Q: The target is a DUF3847 domain-containing protein: MEALNRKPDLSPRRSMMLDEQTRIEEIGMTVREQRRIACDKHLSDEDKGLCVIAAKILVNGQRIVFDDLMDCFTTEELEKITAFLFPDKAEDGEKKA

The starting antibody Fv, numbered sequentially along each chain, is: VH: QVHLQQSGAELMKPGASVKISCKATGYDFTFSEIEWVKQRPGHGLEWLGEIVPFFNVKHYNEKFKGKATFTTDTSSNTAYMQLSSLTSEDSAVYYCSRWDSSKGEYYWGQGTSVTVSS VL: DIVMTQATPSIPVTPGESVSISCRSNKSIVDDDGNTDFYWFLQRPGQSPRLLIFRVSERASGVPDRFSGSGSGTAFTLRISRVEAADVGIYFCLQYYGFTSTFGAGTKLELK

Folding the sequences together gives this model.
Amino acid sequence: MEALNRKPDLSPRRSMMLDEQTRIEEIGMTVREQRRIACDKHLSDEDKGLCVIAAKILVNGQRIVFDDLMDCFTTEELEKITAFLFPDKAEDGEKKA
Amino acid sequence: QVHLQQSGAELMKPGASVKISCKATGYDFTFSEIEWVKQRPGHGLEWLGEIVPFFNVKHYNEKFKGKATFTTDTSSNTAYMQLSSLTSEDSAVYYCSRWDSSKGEYYWGQGTSVTVSS
Amino acid sequence: DIVMTQATPSIPVTPGESVSISCRSNKSIVDDDGNTDFYWFLQRPGQSPRLLIFRVSERASGVPDRFSGSGSGTAFTLRISRVEAADVGIYFCLQYYGFTSTFGAGTKLELK
Repeated sequence: MEALNRKPDLSPRRSMMLDEQTRIEEIGMTVREQRRIACDKHLSDEDKGLCVIAAKILVNGQRIVFDDLMDCFTTEELEKITAFLFPDKAEDGEKKA
Repeated sequence: QVHLQQSGAELMKPGASVKISCKATGYDFTFSEIEWVKQRPGHGLEWLGEIVPFFNVKHYNEKFKGKATFTTDTSSNTAYMQLSSLTSEDSAVYYCSRWDSSKGEYYWGQGTSVTVSS
Repeated sequence: DIVMTQATPSIPVTPGESVSISCRSNKSIVDDDGNTDFYWFLQRPGQSPRLLIFRVSERASGVPDRFSGSGSGTAFTLRISRVEAADVGIYFCLQYYGFTSTFGAGTKLELK
């Protein structure tokens, strides 16, 4: 069986300014990465959500890791980023940190 | 205080389909996996697969692909499993379960008996 | 495919004895992060399974310290010291690896 010769487009989709100095861009995420995060038996339910957020953004053009998201943003800023990425979810179950 | 409440016993005819529910209380299951497990008398436990509601990520045991279908309704905190084209081999107790890595706890529903009459 | 084998289907015991229950995989179940998602359960007649051990060796809440888990890679052991009448039932191992879980066939612990 021939391998599929196709690469996913993960380039930035859209952006927001979190503040005057910080640009957040939404990027694509592969099915494999989503499955890995979703089914990790060592992540808490909340941490799975945070891992997805970290994987789906650039901050000032740079990829970040989970600890960057945990350590470099306020809870209010995280709420803004979350609402940007998942506008339909902001009304259904978003909880204050 | 976490609880998984399953729907009641089902008596079914061969060739029919059945849908079993698993209502989660005491936590928001949106990012949590729900697993499904089959147990026939005289047999062990068989893992049917898992679903994570937020991601709509599903993994099926290959043996049960096409037999079992998982869905969720996050507004009611309820997971569903549908079994299609029932045969006597589908007669079993079916469990939903959840692993909570932060508490180190594995929660199980009470089980749902499905009996497929010959 | 991962196969989990509990070679002993039944172990007769006298209260106060110590017993060991084995579970073996046909392949290593250590993931890329070095984690091993391996569990022991007890199922008494008419009940849902109850977690005893997770991550190979960690005791679940409310499980007495006479239960201990050990092992690595492909070979895993549940040890029960000073068996009590309440310990009778079927003991299952479970693993999760590569997006698939597999149970062992179970080992029944029964009083002589």

A: All structures and binding outcomes here are computed predictions, and none has been measured.

Q: True or false: changing VH Phe31 to Leu and VH Val57 to Trp would cost the binder some binding.

A: True, much of the predicted binding is lost. In the starting design, VH Phe31 rests against target Asp45 and Gly49, and VH Val57 against target Arg35 and Ala38. The mutant has no reliable modelled placement. Tryptophan may be too bulky for the valine's space, but either substitution could be responsible.

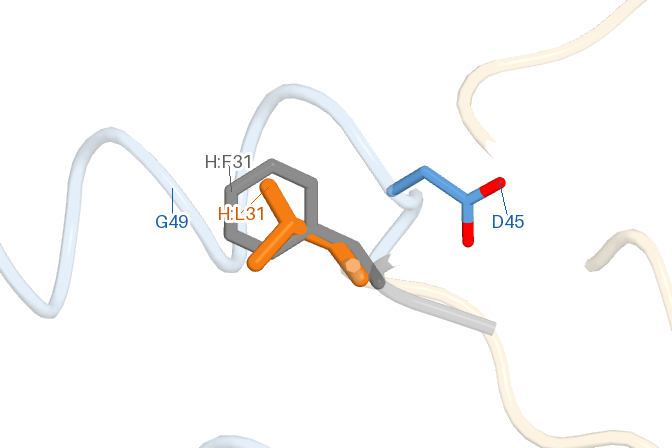
VH Phe31 to Leu, with the old side chain gray, the new one orange, and target Asp45 and Gly49 blue. Each close-up shows one of several predicted models, with close polar atoms joined by dashes; a bond that most other predictions lack is treated as absent in the text.

Q: I need a binder at least as good as the running best. Does VL Tyr39 to Ile with VL Phe99 to Ala clear that bar?

A: No, it is predicted to fall far short. VL Phe99 covers Arg35, Arg36 and Cys39 on a target helix, while VL Tyr39 only grazes target Lys41. The new contacts are uncertain, but alanine's methyl group probably cannot replace a ring's broad surface.

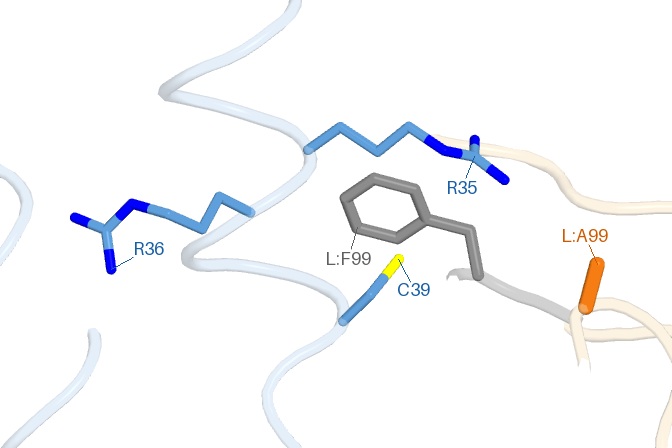
VL Phe99 to Ala, beside target Arg35, Arg36 and Cys39.

Q: Could VH Ser32 to Asn, VH Phe54 to Met and VL Asp37 to Phe give a tighter hold?

A: No, the predicted hold is far looser, with no dependable binding arrangement. Beforehand, VH Ser32 skims target Asp45, VH Phe54 meets target Phe86 and Lys89, and VL Asp37 touches target Lys41 and hydrogen-bonds to His42. Phenylalanine cannot make that bond, which may contribute.

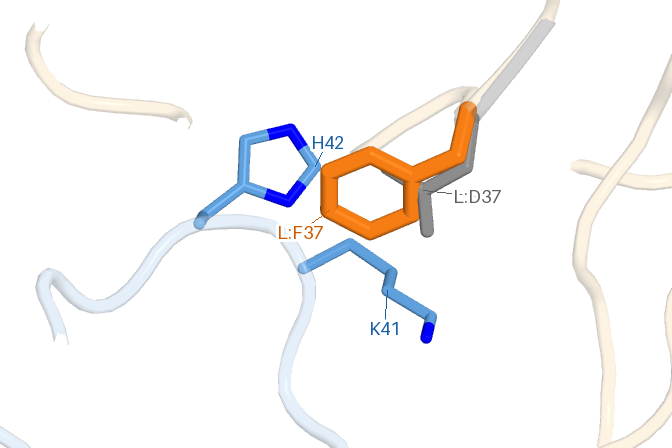
VL Asp37 to Phe, overlaid on the earlier design's pose, with target Lys41 and His42.

Q: Does VH Phe31 to Leu with VH Val57 to Pro leave binding intact?

A: No, it severely impairs predicted binding. The mutant cannot be placed well enough to tell what becomes of the contacts with target Asp45, Gly49, Arg35 and Ala38. Proline restricts the backbone and might distort CDR-H2, though its effect is not isolated.

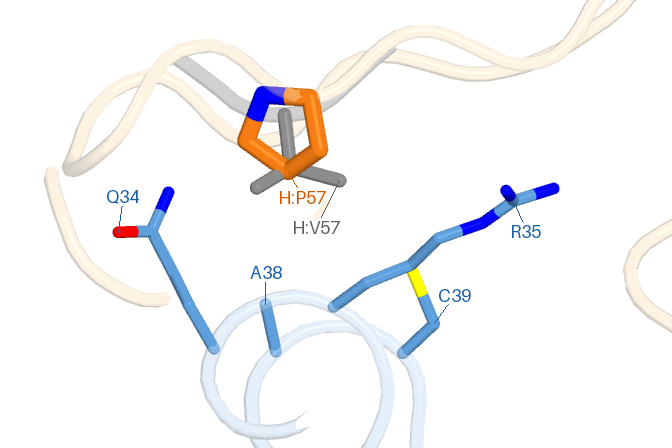
VH Val57 to Pro, near target Gln34, Arg35, Ala38 and Cys39.

Q: Is the mutant with VH Phe31 to Leu, VH Val57 to Leu and VL Phe99 to Tyr worse at binding than the running best?

A: No, it is predicted to be better, and becomes the running best. VH Leu31 lightly brushes target Ala38, Asp45, Lys48 and Gly49. VH Leu57 keeps target Arg35 but loses Ala38, and VL Tyr99 keeps target Arg35 and Cys39 but loses Arg36. These contacts do not explain the gain. Since VH Leu31 is tolerated here, suspicion for its earlier losses shifts toward the accompanying tryptophan and proline.

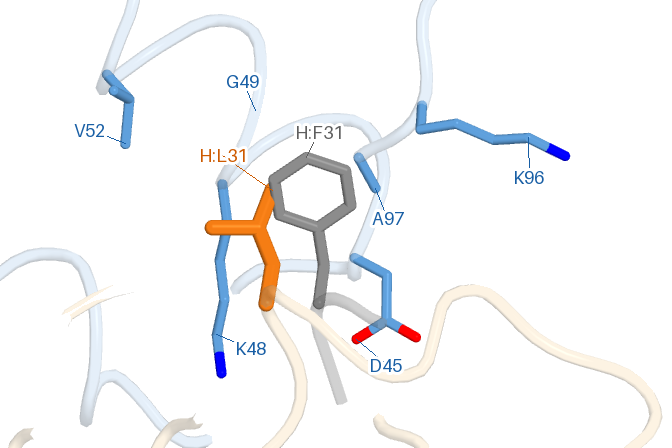
VH Phe31 to Leu, with target residues including Asp45, Lys48, Gly49 and Val52.

Q: True or false: VL Asn35 to Gln with VL Tyr99 to Leu would cost some binding.

A: True, predicted binding drops steeply, leaving the mutant's position unclear. In the running best, VL Asn35 sits against target His42, and VL Tyr99 against target Arg35 and Cys39. The longer glutamine may fit poorly, or leucine may lack the flat face that suits an arginine.

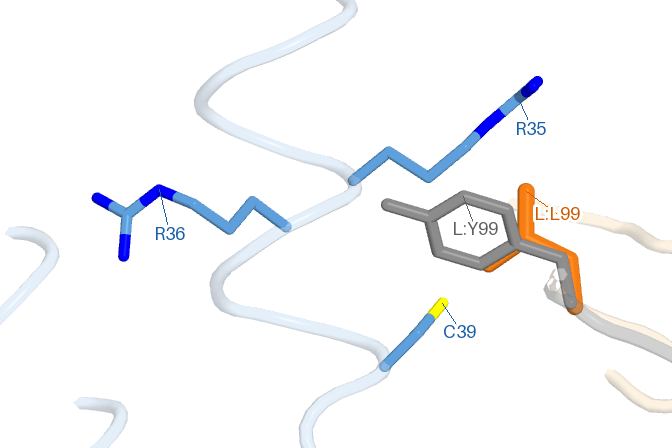
VL Tyr99 to Leu, beside target Arg35, Arg36 and Cys39.

Q: Does VH Phe29 to Ile with VH Ser101 to Ala at least match the running best?

A: Yes, it surpasses it in the predictions, and both substitutions carry forward. VH position 29 has no stable target contact before or after. VH Ala101 still leans on target His42 but gives up serine's hydrogen bonds to the backbone of target Leu43 and Ser44. Meanwhile, VH Leu31 settles against target Asp45, and VH Glu33 against target Cys39. Improved packing may outweigh bonds that serine could also make with water.

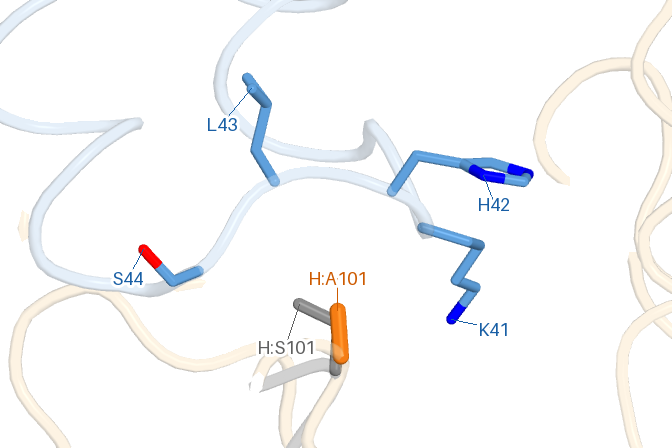
VH Ser101 to Ala, with target Lys41, His42, Leu43 and Ser44.

Q: Could VH Ser32 to Trp with VH Glu35 to Val tighten the hold?

A: No, the computed hold is much looser. VH Trp32 presses on target Asp45 and Lys48, where serine hardly reached Asp45. However, VH Val35 loses glutamate's salt bridge to target Lys41, and the packing just gained by VH Leu31 and Glu33 disappears. The added bulk apparently cannot make up for this, and may itself displace its neighbours.

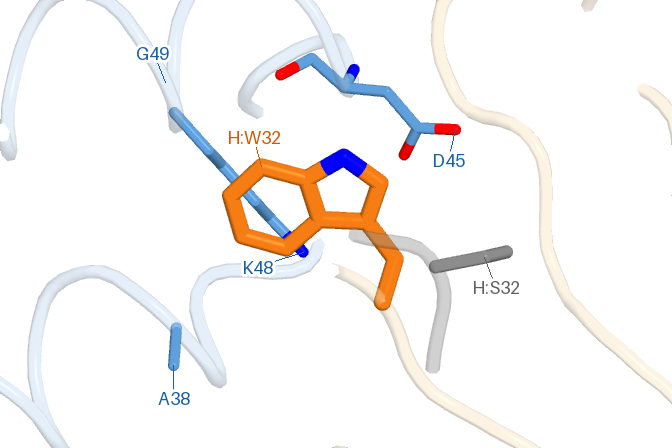
VH Ser32 to Trp, near target Ala38, Asp45, Lys48 and Gly49.

Q: Do VH Leu31 to Gln, VH His59 to Asn and VL Tyr99 to Asn leave binding intact?

A: No, they greatly impair modelled binding. VH Gln31 only brushes target Asp45 and lacks the backbone hydrogen bond that linked VH Leu31 to target Lys48. VH Asn59 trades packing against target Arg35 for a hydrogen bond, and VL Asn99 keeps target Cys39 but releases Arg35. Polar amides seem poor replacements for these packing surfaces.

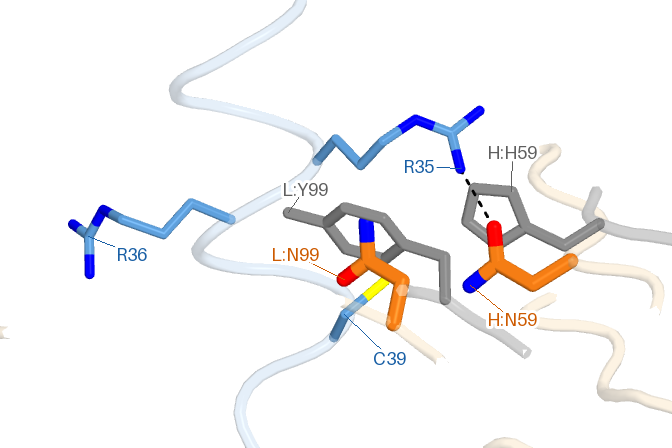
VL Tyr99 to Asn and VH His59 to Asn, around target Arg35, Arg36 and Cys39.

Q: Is VL Tyr39 to Phe with VL Tyr99 to Leu worse than the running best?

A: Yes, far worse by prediction, with no trustworthy placement. VL Tyr39, at the fringe of target Lys41, loses only a hydroxyl, while VL position 99 loses the ring lying on target Arg35 and Cys39. Both mutants with VL Leu99 fare badly, which points to that ring without proving it.

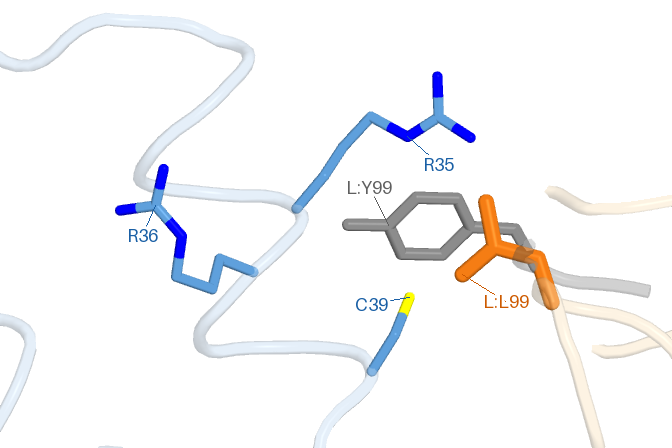
VL Tyr99 to Leu, with target Arg35, Arg36 and Cys39.

Q: True or false: VH Trp99 to Arg with VL Asp37 to His would sacrifice binding.

A: True, the predicted loss is large. VH Trp99 lies along target Lys41 and hydrogen-bonds to its backbone, while VL Asp37 engages target Lys41 and His42. The new contacts are unresolved, but adding a positive charge and removing a negative one beside a lysine is plausibly unfavourable.

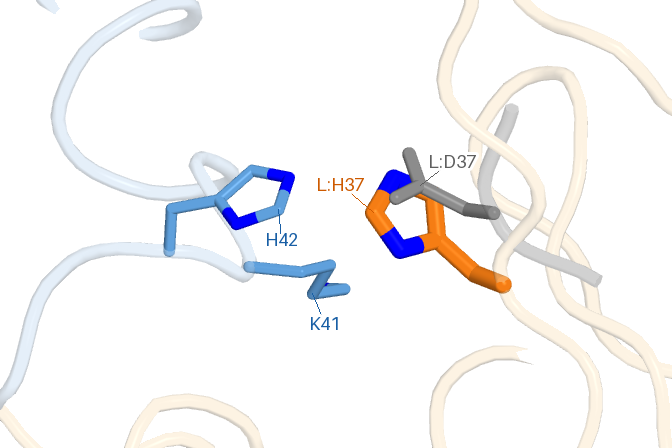
VL Asp37 to His, next to target Lys41 and His42.

Q: Does VH Phe54 to Tyr with VH Phe55 to Gly clear the bar set by the running best?

A: No, its expected binding falls far short. VH Tyr54 moves from target Phe86 to Gln34, where it packs and makes a backbone hydrogen bond. VH Phe55 covered target Gln34, Ala38 and Val52, whereas glycine scarcely reaches Gln34. VH Val52 gains target Cys39, but the salt bridge from VH Glu35 to target Lys41 goes. Uncovering the nonpolar patch is a likely cost.

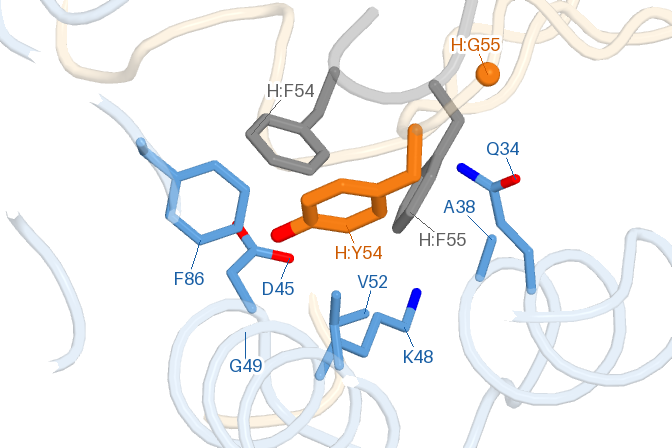
VH Phe54 to Tyr and VH Phe55 to Gly, with target residues including Gln34, Ala38, Val52 and Phe86.

Q: Could VH Leu31 to Tyr, VH Ser32 to His and VL Arg55 to Leu give a firmer grip?

A: No, the modelled grip is far weaker. VH Tyr31 leaves target Asp45 and Lys48 to hydrogen-bond with Lys89, VH His32 bonds to target Asp45, and VH Ser102 meets target Ser44. But VL Leu55 touches target His42 without arginine's hydrogen bond, VH Glu35 loses its bridge to target Lys41, and VH Phe54 leaves target Phe86. The new contacts appear to be worth less than the old.

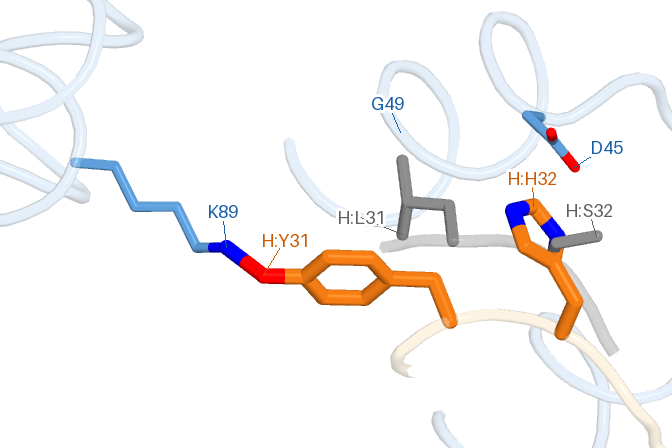
VH Leu31 to Tyr and VH Ser32 to His, with target Asp45, Gly49 and Lys89.

Q: Do VH Leu57 to Val, VH Ala101 to Ser and VL Tyr99 to Phe leave binding intact?

A: No, they impair predicted binding. These reversions restore the starting contacts with target Ala38, Arg36 and the backbone of Leu43 and Ser44. Yet VH Glu35 loses its bridge to target Lys41, and VH His59 shifts its packing from target Arg35 to Cys39. This supports the three replaced residues as a group, without singling one out.

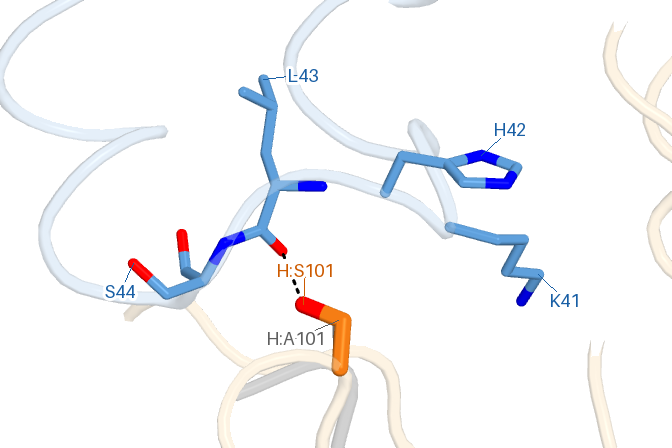
VH Ala101 to Ser, beside target Lys41, His42, Leu43 and Ser44.

Q: Is VH Leu57 to Ala with VH Arg98 to Leu a worse binder than the running best?

A: Yes, it is predicted to be much worse, and no convincing complex emerges. VH Leu57 normally rests on target Arg35, and VH Arg98 forms a salt bridge with target Asp45. Alanine offers less surface and leucine has no charge, so either could matter.

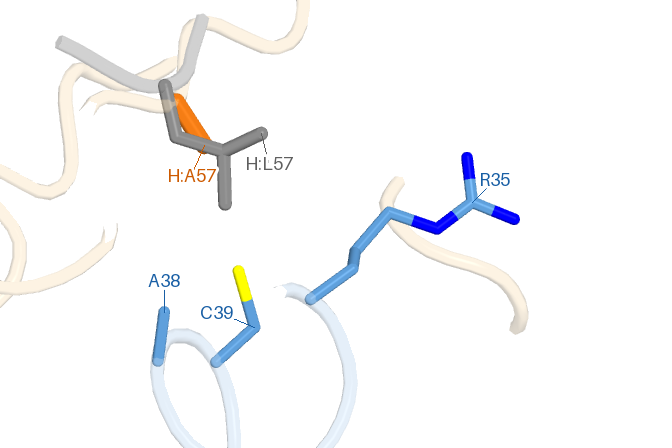
VH Leu57 to Ala, overlaid on the earlier design's pose, with target Arg35, Ala38 and Cys39.

Q: True or false: VH Leu31 to Lys, VH Phe54 to Leu and VL Tyr39 to Lys would cost binding.

A: True, computed binding falls sharply. VH Lys31 merely grazes target Asp45, where leucine packed, and forms no salt bridge despite the opposite charges. VH Leu54 moves from target Phe86 to Ala38 and Lys48, and VL Lys39 loses the light touch on target Lys41. VH Glu33 and His59 also lose packing, and VH Glu33 ends up near target Asp45, which may repel it.

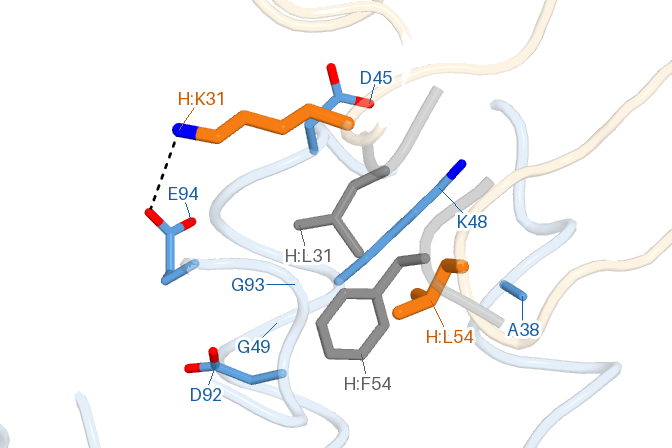
VH Leu31 to Lys and VH Phe54 to Leu, with target residues including Ala38, Asp45, Lys48 and Gly49.

Q: Is VH Glu33 to Gln with VL Gly98 to Asp at least as good as the running best?

A: Yes, it is predicted to surpass it, and takes its place. VH Gln33 stays against target Cys39 and Lys41 but gives up the salt bridges to Lys41 and Lys48. VH Glu50 also loses its bridge to target Lys41, and VL position 98 makes no lasting contact either way. The contacts leave the gain unexplained, although a neutral glutamine might ease repulsion among the binder's clustered acids.

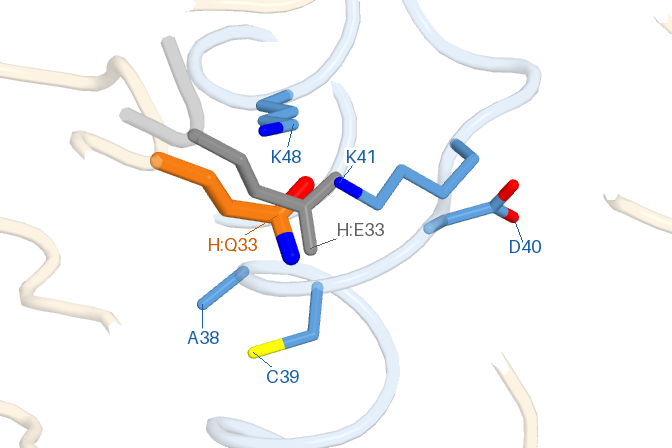
VH Glu33 to Gln, with target Ala38, Cys39, Asp40, Lys41 and Lys48.

Q: Could VH Val52 to Asp, VH His59 to Glu and VL Tyr96 to Glu tighten the hold?

A: No, a far looser hold is predicted, with no clear placement. The original residues sit against target Ala38, Arg35 and Lys41, respectively. Acids might seem suited to arginine and lysine, but here they probably sacrifice packing and crowd negative charges together.

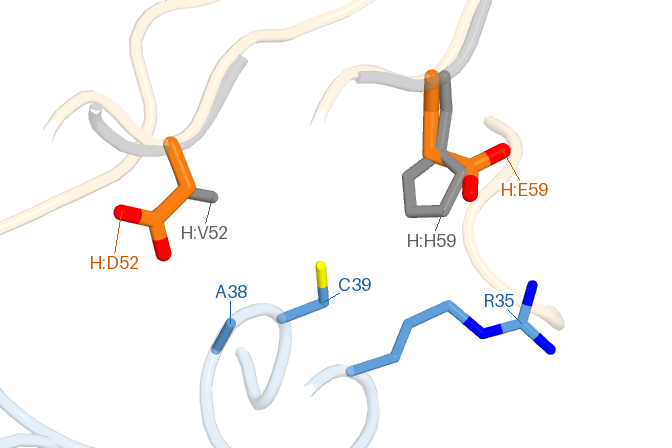
VH Val52 to Asp and VH His59 to Glu, overlaid on the earlier design's pose, with target Arg35, Ala38 and Cys39.

Q: Which design comes out best overall?

A: The predictions favor this one: VH: QVHLQQSGAELMKPGASVKISCKATGYDITLSQIEWVKQRPGHGLEWLGEIVPFFNLKHYNEKFKGKATFTTDTSSNTAYMQLSSLTSEDSAVYYCSRWDASKGEYYWGQGTSVTVSS VL: DIVMTQATPSIPVTPGESVSISCRSNKSIVDDDGNTDFYWFLQRPGQSPRLLIFRVSERASGVPDRFSGSGSGTAFTLRISRVEAADVGIYFCLQYYDYTSTFGAGTKLELK

It carries VH Phe29 to Ile, Phe31 to Leu, Glu33 to Gln, Val57 to Leu and Ser101 to Ala, plus VL Gly98 to Asp and Phe99 to Tyr. Its predicted binding is far better than the starting design's, and its interface is modelled with confidence.

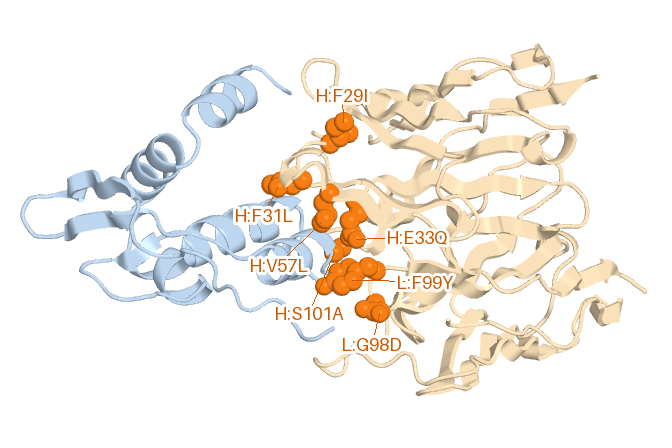
The whole final complex, with the target pale blue, the binder pale orange and side chains that differ from the start as orange spheres.

Q: What does this target want from a binder?

A: The predictions favor surrounding the target's Lys41 and His42 loop with rings and well-placed polar groups. Target Lys41 takes a salt bridge from VH Glu35 and packing from VH Trp99, VH Gln33 and VL Tyr96. Target His42 takes hydrogen bonds from VL Asp37 and Arg55, with VL Asn35 and a small VH Ala101 alongside.

On the helix bearing target Arg35, Ala38 and Cys39, they favor aromatic rings at VL 99 and VH 55, histidine at VH 59, and moderately sized aliphatic residues at VH 52 and 57. VH Phe54 covers target Phe86 and Lys89, while target Asp45 pairs with a positive VH Arg98, supported by VH Leu31 and Ser32.

They disfavor removing those rings, putting Trp, Pro or Ala at VH 57, enlarging VH Ser32, and swapping packing residues for charged ones. Because every mutant combines substitutions, each preference for a single position remains an inference.